A minibinder against a PAC domain-containing protein

The starting design was a helical minibinder of 63 residues, lying with its first two helices against a PAC domain-containing protein from Candidatus Nealsonbacteria. All structures and outcomes here were predicted by computer, and none was tested experimentally.

Target sequence: MEARNSQKIIIQQLSEDLEDLESYIKDLWQFLPLPTCYVNPFQIVLDANSALEEFFGWRVSELIGEKMEKLFIEKNQAQKIYQKILKTGRITNQESKVLTKANQEKFVNISATTRRGNKGSIIGYYLAFSDVSEFKKLQAGLEKMVEERTKELQKKVQELEKLNKLATGRELKMVELKKEIVRLKIELEKTRL

Starting design: MDFREAIRREVEDLERSLRYAPSKERREAALKIARNMFEEGSKNDPDDAEYAREVEERFSRLL

Structure prediction before any mutation:
Amino acid sequence: MEARNSQKIIIQQLSEDLEDLESYIKDLWQFLPLPTCYVNPFQIVLDANSALEEFFGWRVSELIGEKMEKLFIEKNQAQKIYQKILKTGRITNQESKVLTKANQEKFVNISATTRRGNKGSIIGYYLAFSDVSEFKKLQAGLEKMVEERTKELQKKVQELEKLNKLATGRELKMVELKKEIVRLKIELEKTRL
Amino acid sequence: MDFREAIRREVEDLERSLRYAPSKERREAALKIARNMFEEGSKNDPDDAEYAREVEERFSRLL
Repeated sequence: MEARNSQKIIIQQLSEDLEDLESYIKDLWQFLPLPTCYVNPFQIVLDANSALEEFFGWRVSELIGEKMEKLFIEKNQAQKIYQKILKTGRITNQESKVLTKANQEKFVNISATTRRGNKGSIIGYYLAFSDVSEFKKLQAGLEKMVEERTKELQKKVQELEKLNKLATGRELKMVELKKEIVRLKIELEKTRL
Repeated sequence: MDFREAIRREVEDLERSLRYAPSKERREAALKIARNMFEEGSKNDPDDAEYAREVEERFSRLL
């Protein structure tokens, strides 16, 4: 009687602890501001957090069961990223272009890691998407400005080189003329005499 | 990882989920997951495609 009651209390306490842990993990998953999804070994989306819903515009119920490639502009890019995850077990800072439900293109840095089961086998993958669209726009604008200024500077350097060559040539001609003047003065002195 | 073992694990997880919290939406999601998973996993082997058909048929009986 007492041993069975103690076992029942322990089982109930474990069950309550598991429910609390599940709730805690779920709340944390939904709280994270980083768009994240979980994908099985066959590239099928199994879950996504609230940040992913906000970023892409898809409800999680619309994404569950879909192929991961649905999120990418180029379908072969999703497969390339997946092969990289398989090879290394982890990726960081993988640049890609993704497509929202509203057909907005966004530039992202993708981070991903494998999830392993108790026996070490891969049972899924987590993917996180960091929006870098504004940074990419600023970077491209700066690169264009640098290119334009470089071309302008190159033109000015070429103009200065031409002017320097003309000045150098005039300087050399002046030295030649001065030598001629000296020679002619010497010749003139010889005839006075 | 063996294709059939991976498929079996995923299907068992789907069946377990449906057993504890069945709904039309969850059944539709499970079917979509299974269908797309079989398509992706069986592209290179006819024997895997036959296995996938057997598993898909069994899974549809859960409806």

The binder's F3, A6, I7 and E10 in helix 1 and M37 in helix 2 gathered around F42, a loop residue of the target. Binder I33 rested against target I44, L46, I64 and G65, while K32, N36 and E39 made polar contacts along the target loop from I64 to K67. Each trial made substitutions in the binder and was compared with the baseline, the best design up to that point.

Trial 1 combined A6V, A29Y and K32A. A6 had touched target F42, A29 had grazed target I64, and K32 had hydrogen-bonded to the I64 backbone and formed a salt bridge with target E66. The modelled interface deteriorated sharply, and the binder could not be placed reliably. Losing the lysine's polar contacts or crowding the small alanine sites could each explain this.

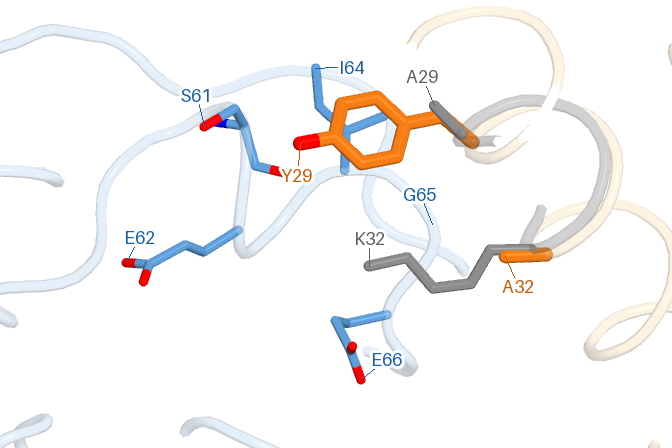
K32A and A29Y near target S61, E62 and I64 to E66, with the variant laid onto the earlier pose, old side chains in gray, new ones in orange and target residues in blue. Dashes in these pictures mark polar contacts in a single prediction; the text counts only contacts that most of the models share.

Trial 2 made F3Y and D48L. F3 had lain against target F42, whereas D48, in helix 3, had no lasting contact with the target. The modelled interface improved, and this became the baseline. Y3 kept the contact with F42, L48 stayed clear of the target, and binder M1 let go of target I122. These contacts do not explain the gain.

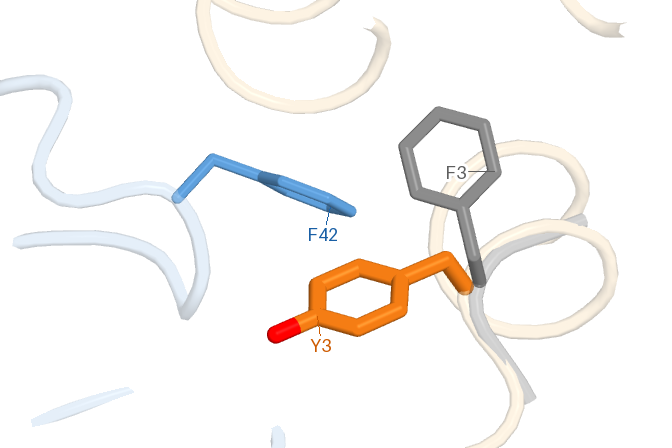
F3Y beside target F42.

Trial 3 paired I7F, at another contact with target F42, with D13Q, at a helix 1 position off the interface. Both were carried forward, as the modelled interface improved. F7 still met F42, and Q13 made no persistent contact. Binder M1 regained target I122, E10 reached target P41, and N36 reached target K67. An aromatic ring may fit against F42 better than isoleucine, though its effect was not isolated.

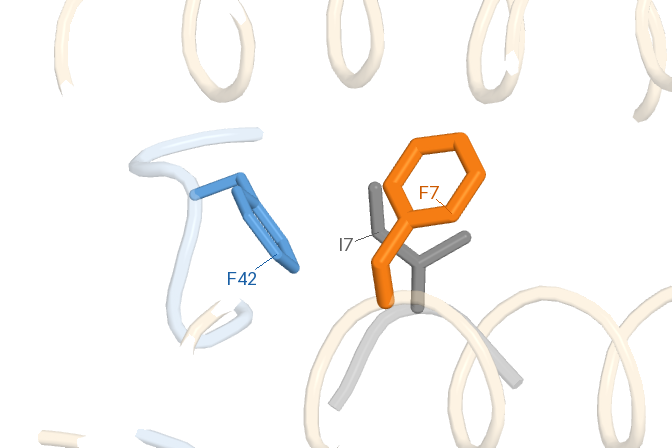
I7F beside target F42.

In trial 4 the substitutions were E10D and M37L. E10 had hydrogen-bonded to target N40 and lain along P41 and F42, and M37 had also touched F42. There was a large deterioration in the modelled interface, leaving no dependable pose. Both changes look conservative, but aspartate may fall short of N40, and branched leucine may not fit where flexible methionine did.

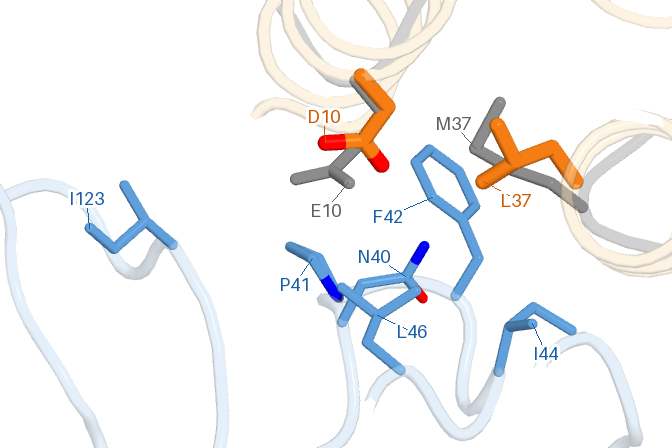
E10D and M37L near target N40, P41 and F42, with the variant laid onto the earlier pose.

Trial 5 introduced R9F and E40A. R9 had leaned on target I123. Binder E40 had touched target F42 and formed a salt bridge with K67, though it also sat near the like-charged target E69. The modelled interface deteriorated. F9 still met I123, but A40 kept only F42, and binder E10 lost target P41. Alanine's inability to reach K67 may have contributed.

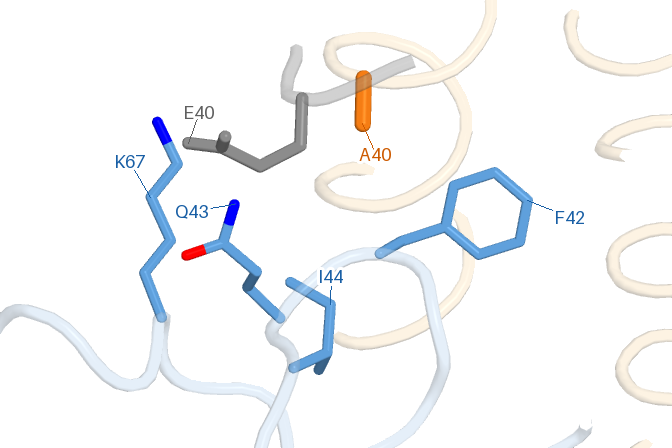
E40A with target F42, Q43, I44 and K67.

Trial 6 tested F7Y and K32Y. F7 had sat against target F42, and K32 had bonded to the backbone of target E62 and I64 while pairing with E66. Here the modelled interface deteriorated. Y7 retained F42 and Y32 hydrogen-bonded to E66, but the salt bridge and backbone bonds were gone. Binder Y3, R9 and I33 also lost contacts, while binder N44 gained hydrogen bonds to target Q79 and Q83. Tyrosine probably could not replace an amine that served both backbone carbonyls and a carboxylate.

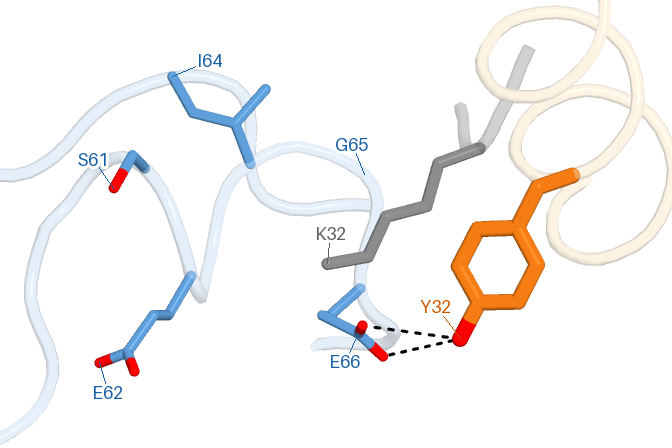
K32Y with target S61, E62 and I64 to E66.

Trial 7 brought M1K and Y3H. The terminal M1 had touched target P41 and I122, and Y3 had touched F42. The result was a deterioration of the modelled interface. H3 stayed against F42, but K1 found no stable partner. Both replacements are more polar, which may suit this nonpolar patch poorly.

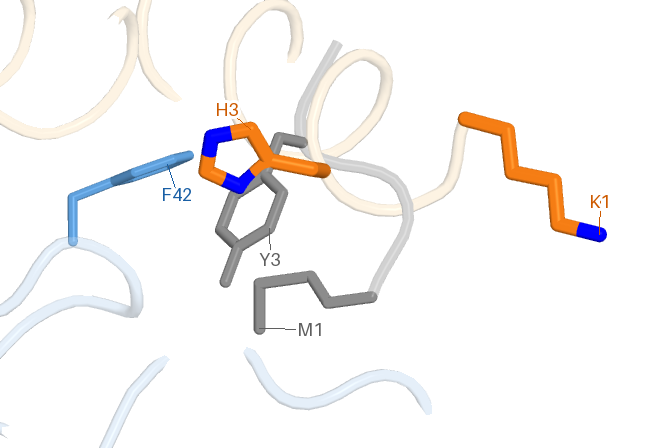
M1K and Y3H near target F42, with the old binder laid onto the new pose.

Trial 8 made R9Q and M37I, where R9 had contacted target I123 and M37 target F42. The modelled interface deteriorated severely, with no trustworthy placement of the binder. This echoed trial 4 and suggests that position 37 tolerates branching badly, although both trials carried another change.

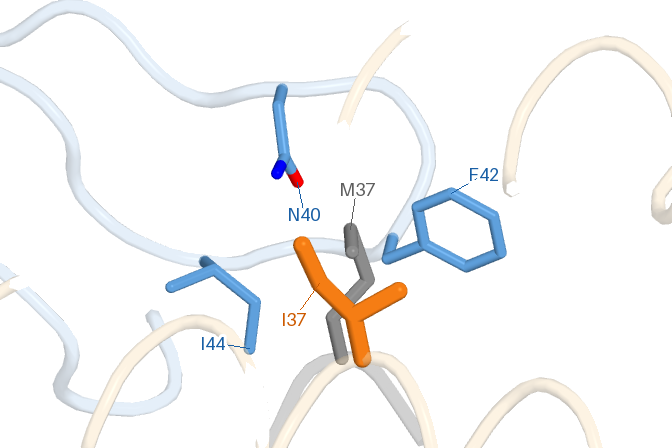
M37I with target N40, F42 and I44.

Trial 9 combined Y3F, restoring the original ring beside target F42, with E10F, replacing the hydrogen-bond partner of target N40. Again the modelled interface deteriorated greatly, and the pose was uncertain. Since F3 had been tolerated at the start, E10F is the likelier cause, as it puts a bulky ring with no polar group at a polar contact.

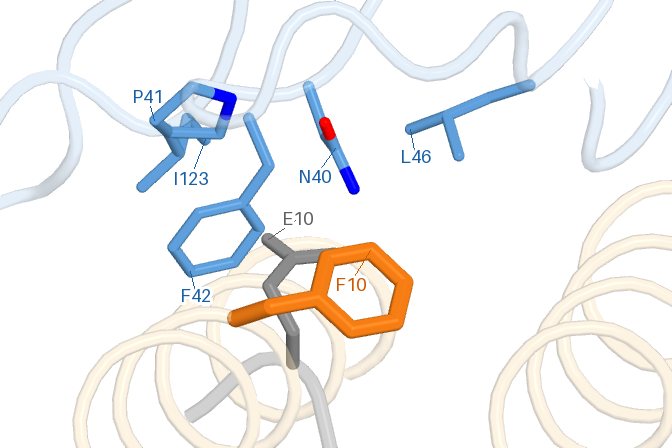
E10F with target N40, P41, F42, L46 and I123.

Trial 10 tried E10A and I33F. E10 had engaged target N40 to F42, and I33 had nestled among target I44, L46, I64 and G65. A large deterioration of the modelled interface followed, and the binder shifted. A10 now touched L46, F33 kept only I44 and L46, and binder A6 and F7 left F42. Binder Q13 met target Y38, and R9 came near the like-charged target R115. Losing the N40 bond, or wedging in a larger ring, may have displaced the helices.

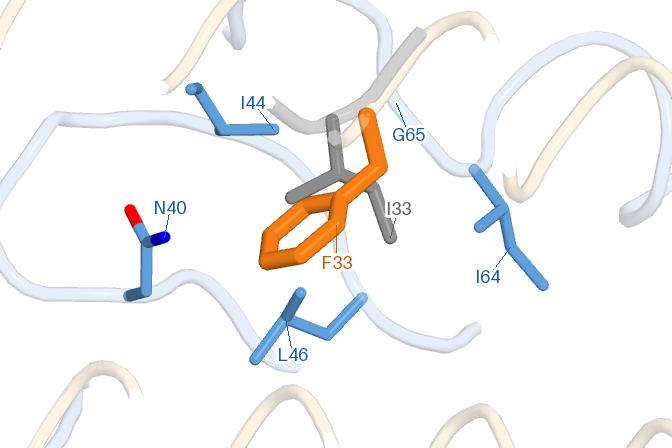
I33F with target N40, I44, L46, I64 and G65.

Trial 11 made G41A and N44L in helix 2. G41 had only brushed target F42, and N44 had no consistent contact. The modelled interface improved, giving a new baseline. L44 now lay against F42, while A41 had no firm contact in this model. Leucine plausibly extended the nonpolar cover around the ring, and alanine may have steadied the helix.

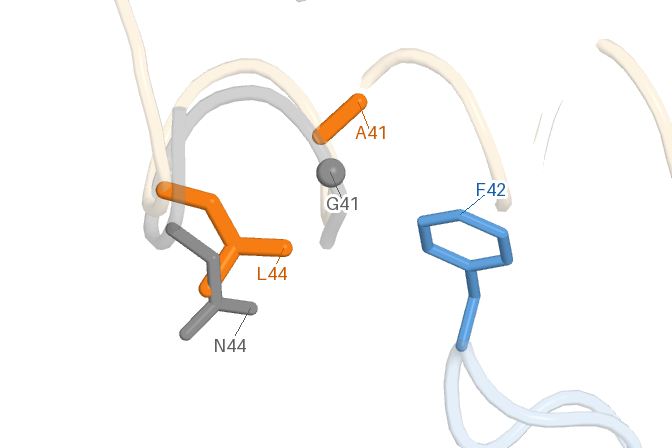
G41A and N44L beside target F42.

Trial 12 used K32R and E40D. K32 had bonded to the backbone of target E62 and I64 and paired with E66, while E40 had lain along and paired with target K67. The modelled interface deteriorated. Both salt bridges survived, but R32 bonded to the backbone of S61 in place of E62, and D40 no longer lay along K67. Binder E10 also lost target P41. Side-chain shape seems to matter here as well as charge.

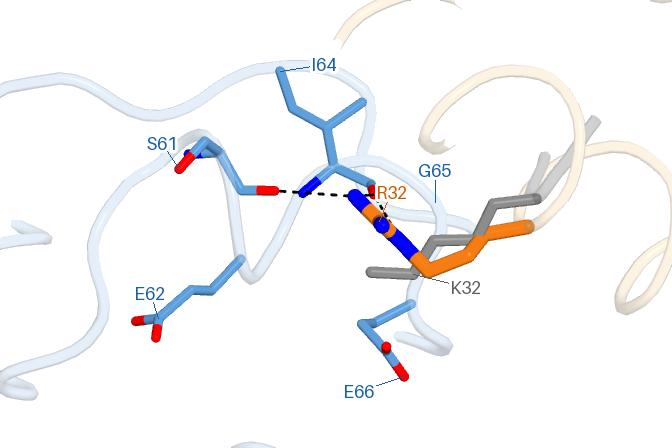
K32R with target S61, E62 and I64 to E66.

Trial 13 paired E10Q, at the hydrogen bond to target N40, with E40I, at the salt bridge to target K67. With these, the modelled interface deteriorated. Q10 preserved the glutamate's contacts, whereas I40 touched F42 and gave up K67. That points toward position 40, though a cost from neutralizing E10 cannot be excluded.

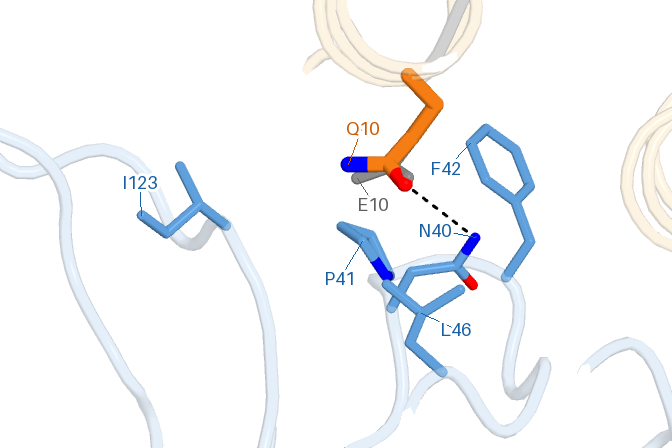
E10Q with target N40, P41, F42, L46 and I123.

Trial 14 introduced A6W and F7I. A6 had sat against target P41 and F42, and F7 against F42. The modelled interface deteriorated by a wide margin. I7 kept F42 and W6 added target N40 and I123, but binder M1 lost I122, R9 lost I123, and E10 lost its bond to N40. The tryptophan apparently gained its contacts at its neighbors' expense, and giving up F7 may have added to the cost.

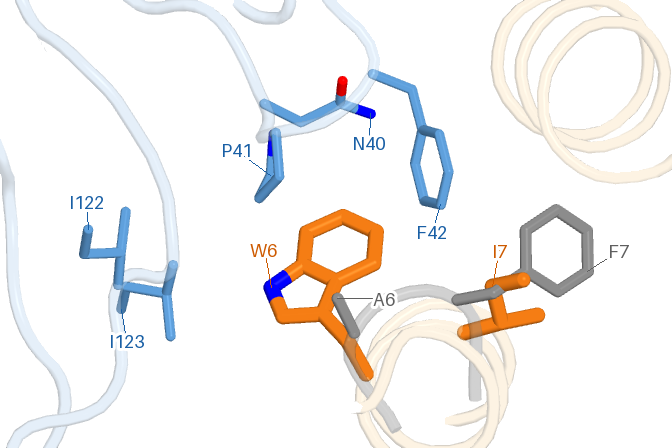
A6W and F7I with target N40, P41, F42, I122 and I123.

Trial 15 combined E12S, S23D and E40M. Neither E12 in helix 1 nor S23 in a loop had engaged the target, while E40 had paired with target K67. This time the modelled interface improved, and the variant became the baseline. S12 and D23 stayed off the interface, and M40 spanned target F42, Q43 and K67. The salt bridge was thus dispensable. A long, flexible chain lying along K67 may be what alanine, aspartate and isoleucine lacked, though the other substitutions could share the credit.

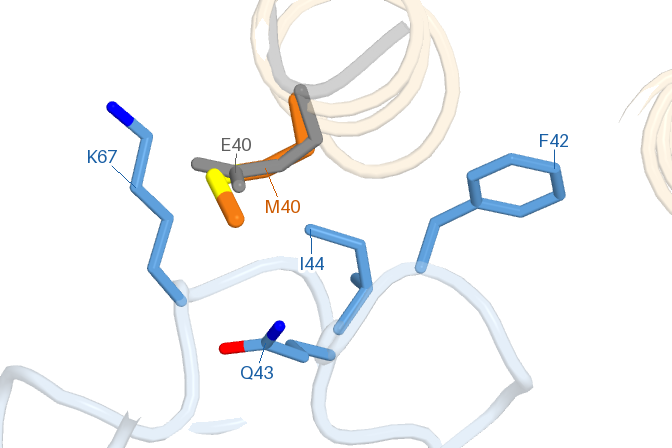
E40M with target F42, Q43, I44 and K67.

Trial 16 made E39Q and A41M. E39 had formed a salt bridge with target K67, and A41 by now touched target F42. The modelled interface deteriorated. Q39 hydrogen-bonded to K67 and M41 still met F42. With E40 already gone, the change may have removed useful remaining charge pairing with K67, or methionine may have been too bulky.

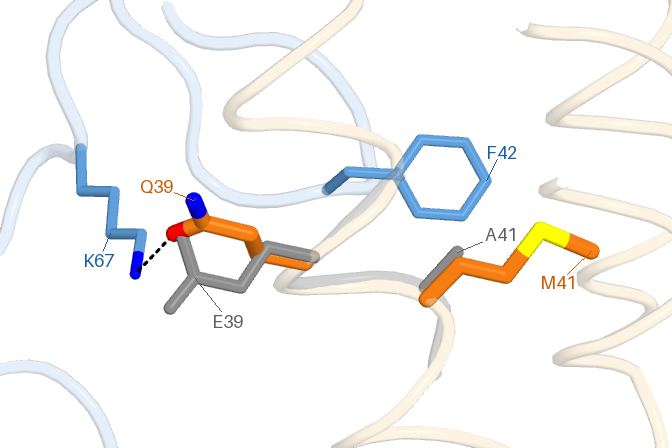
E39Q and A41M with target F42 and K67.

The best design came from trial 15 and carried F3Y, I7F, E12S, D13Q, S23D, E40M, G41A, N44L and D48L. Its modelled interface was much improved over the start and was predicted with confidence. In it, binder Y3 also hydrogen-bonded to target Y82, M1 reached target L86, and R9 bonded to the backbone of target I122.

Final design: MDYREAFRREVSQLERSLRYAPDKERREAALKIARNMFEMASKLDPDLAEYAREVEERFSRLL

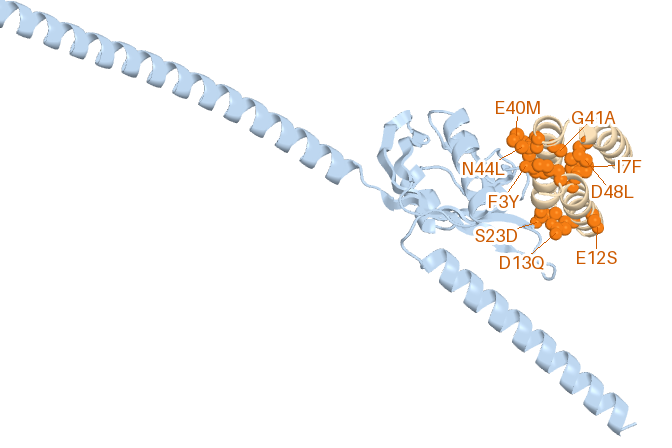
The whole final complex, with the target in pale blue, the binder in pale orange and side chains that differ from the start as orange spheres.

Although no substitution was tested alone, the predictions favored a largely nonpolar cradle for target F42: aromatic rings at binder positions 3 and 7, alanines at 6 and 41, methionines at 37 and 40, and leucine at 44. Beside it they favored M1 and R9 against target I122 and I123, and I33 against target I44 and L46. The preferred polar anchors were E10 for target N40, K32 for the target's loop backbone and E66, N36 for the backbone of target G65, and E39 for target K67. They argued against bulk at 6 and 33, branching at 37, short or branched residues at 40, and replacing E10 or K32, even with close chemical relatives.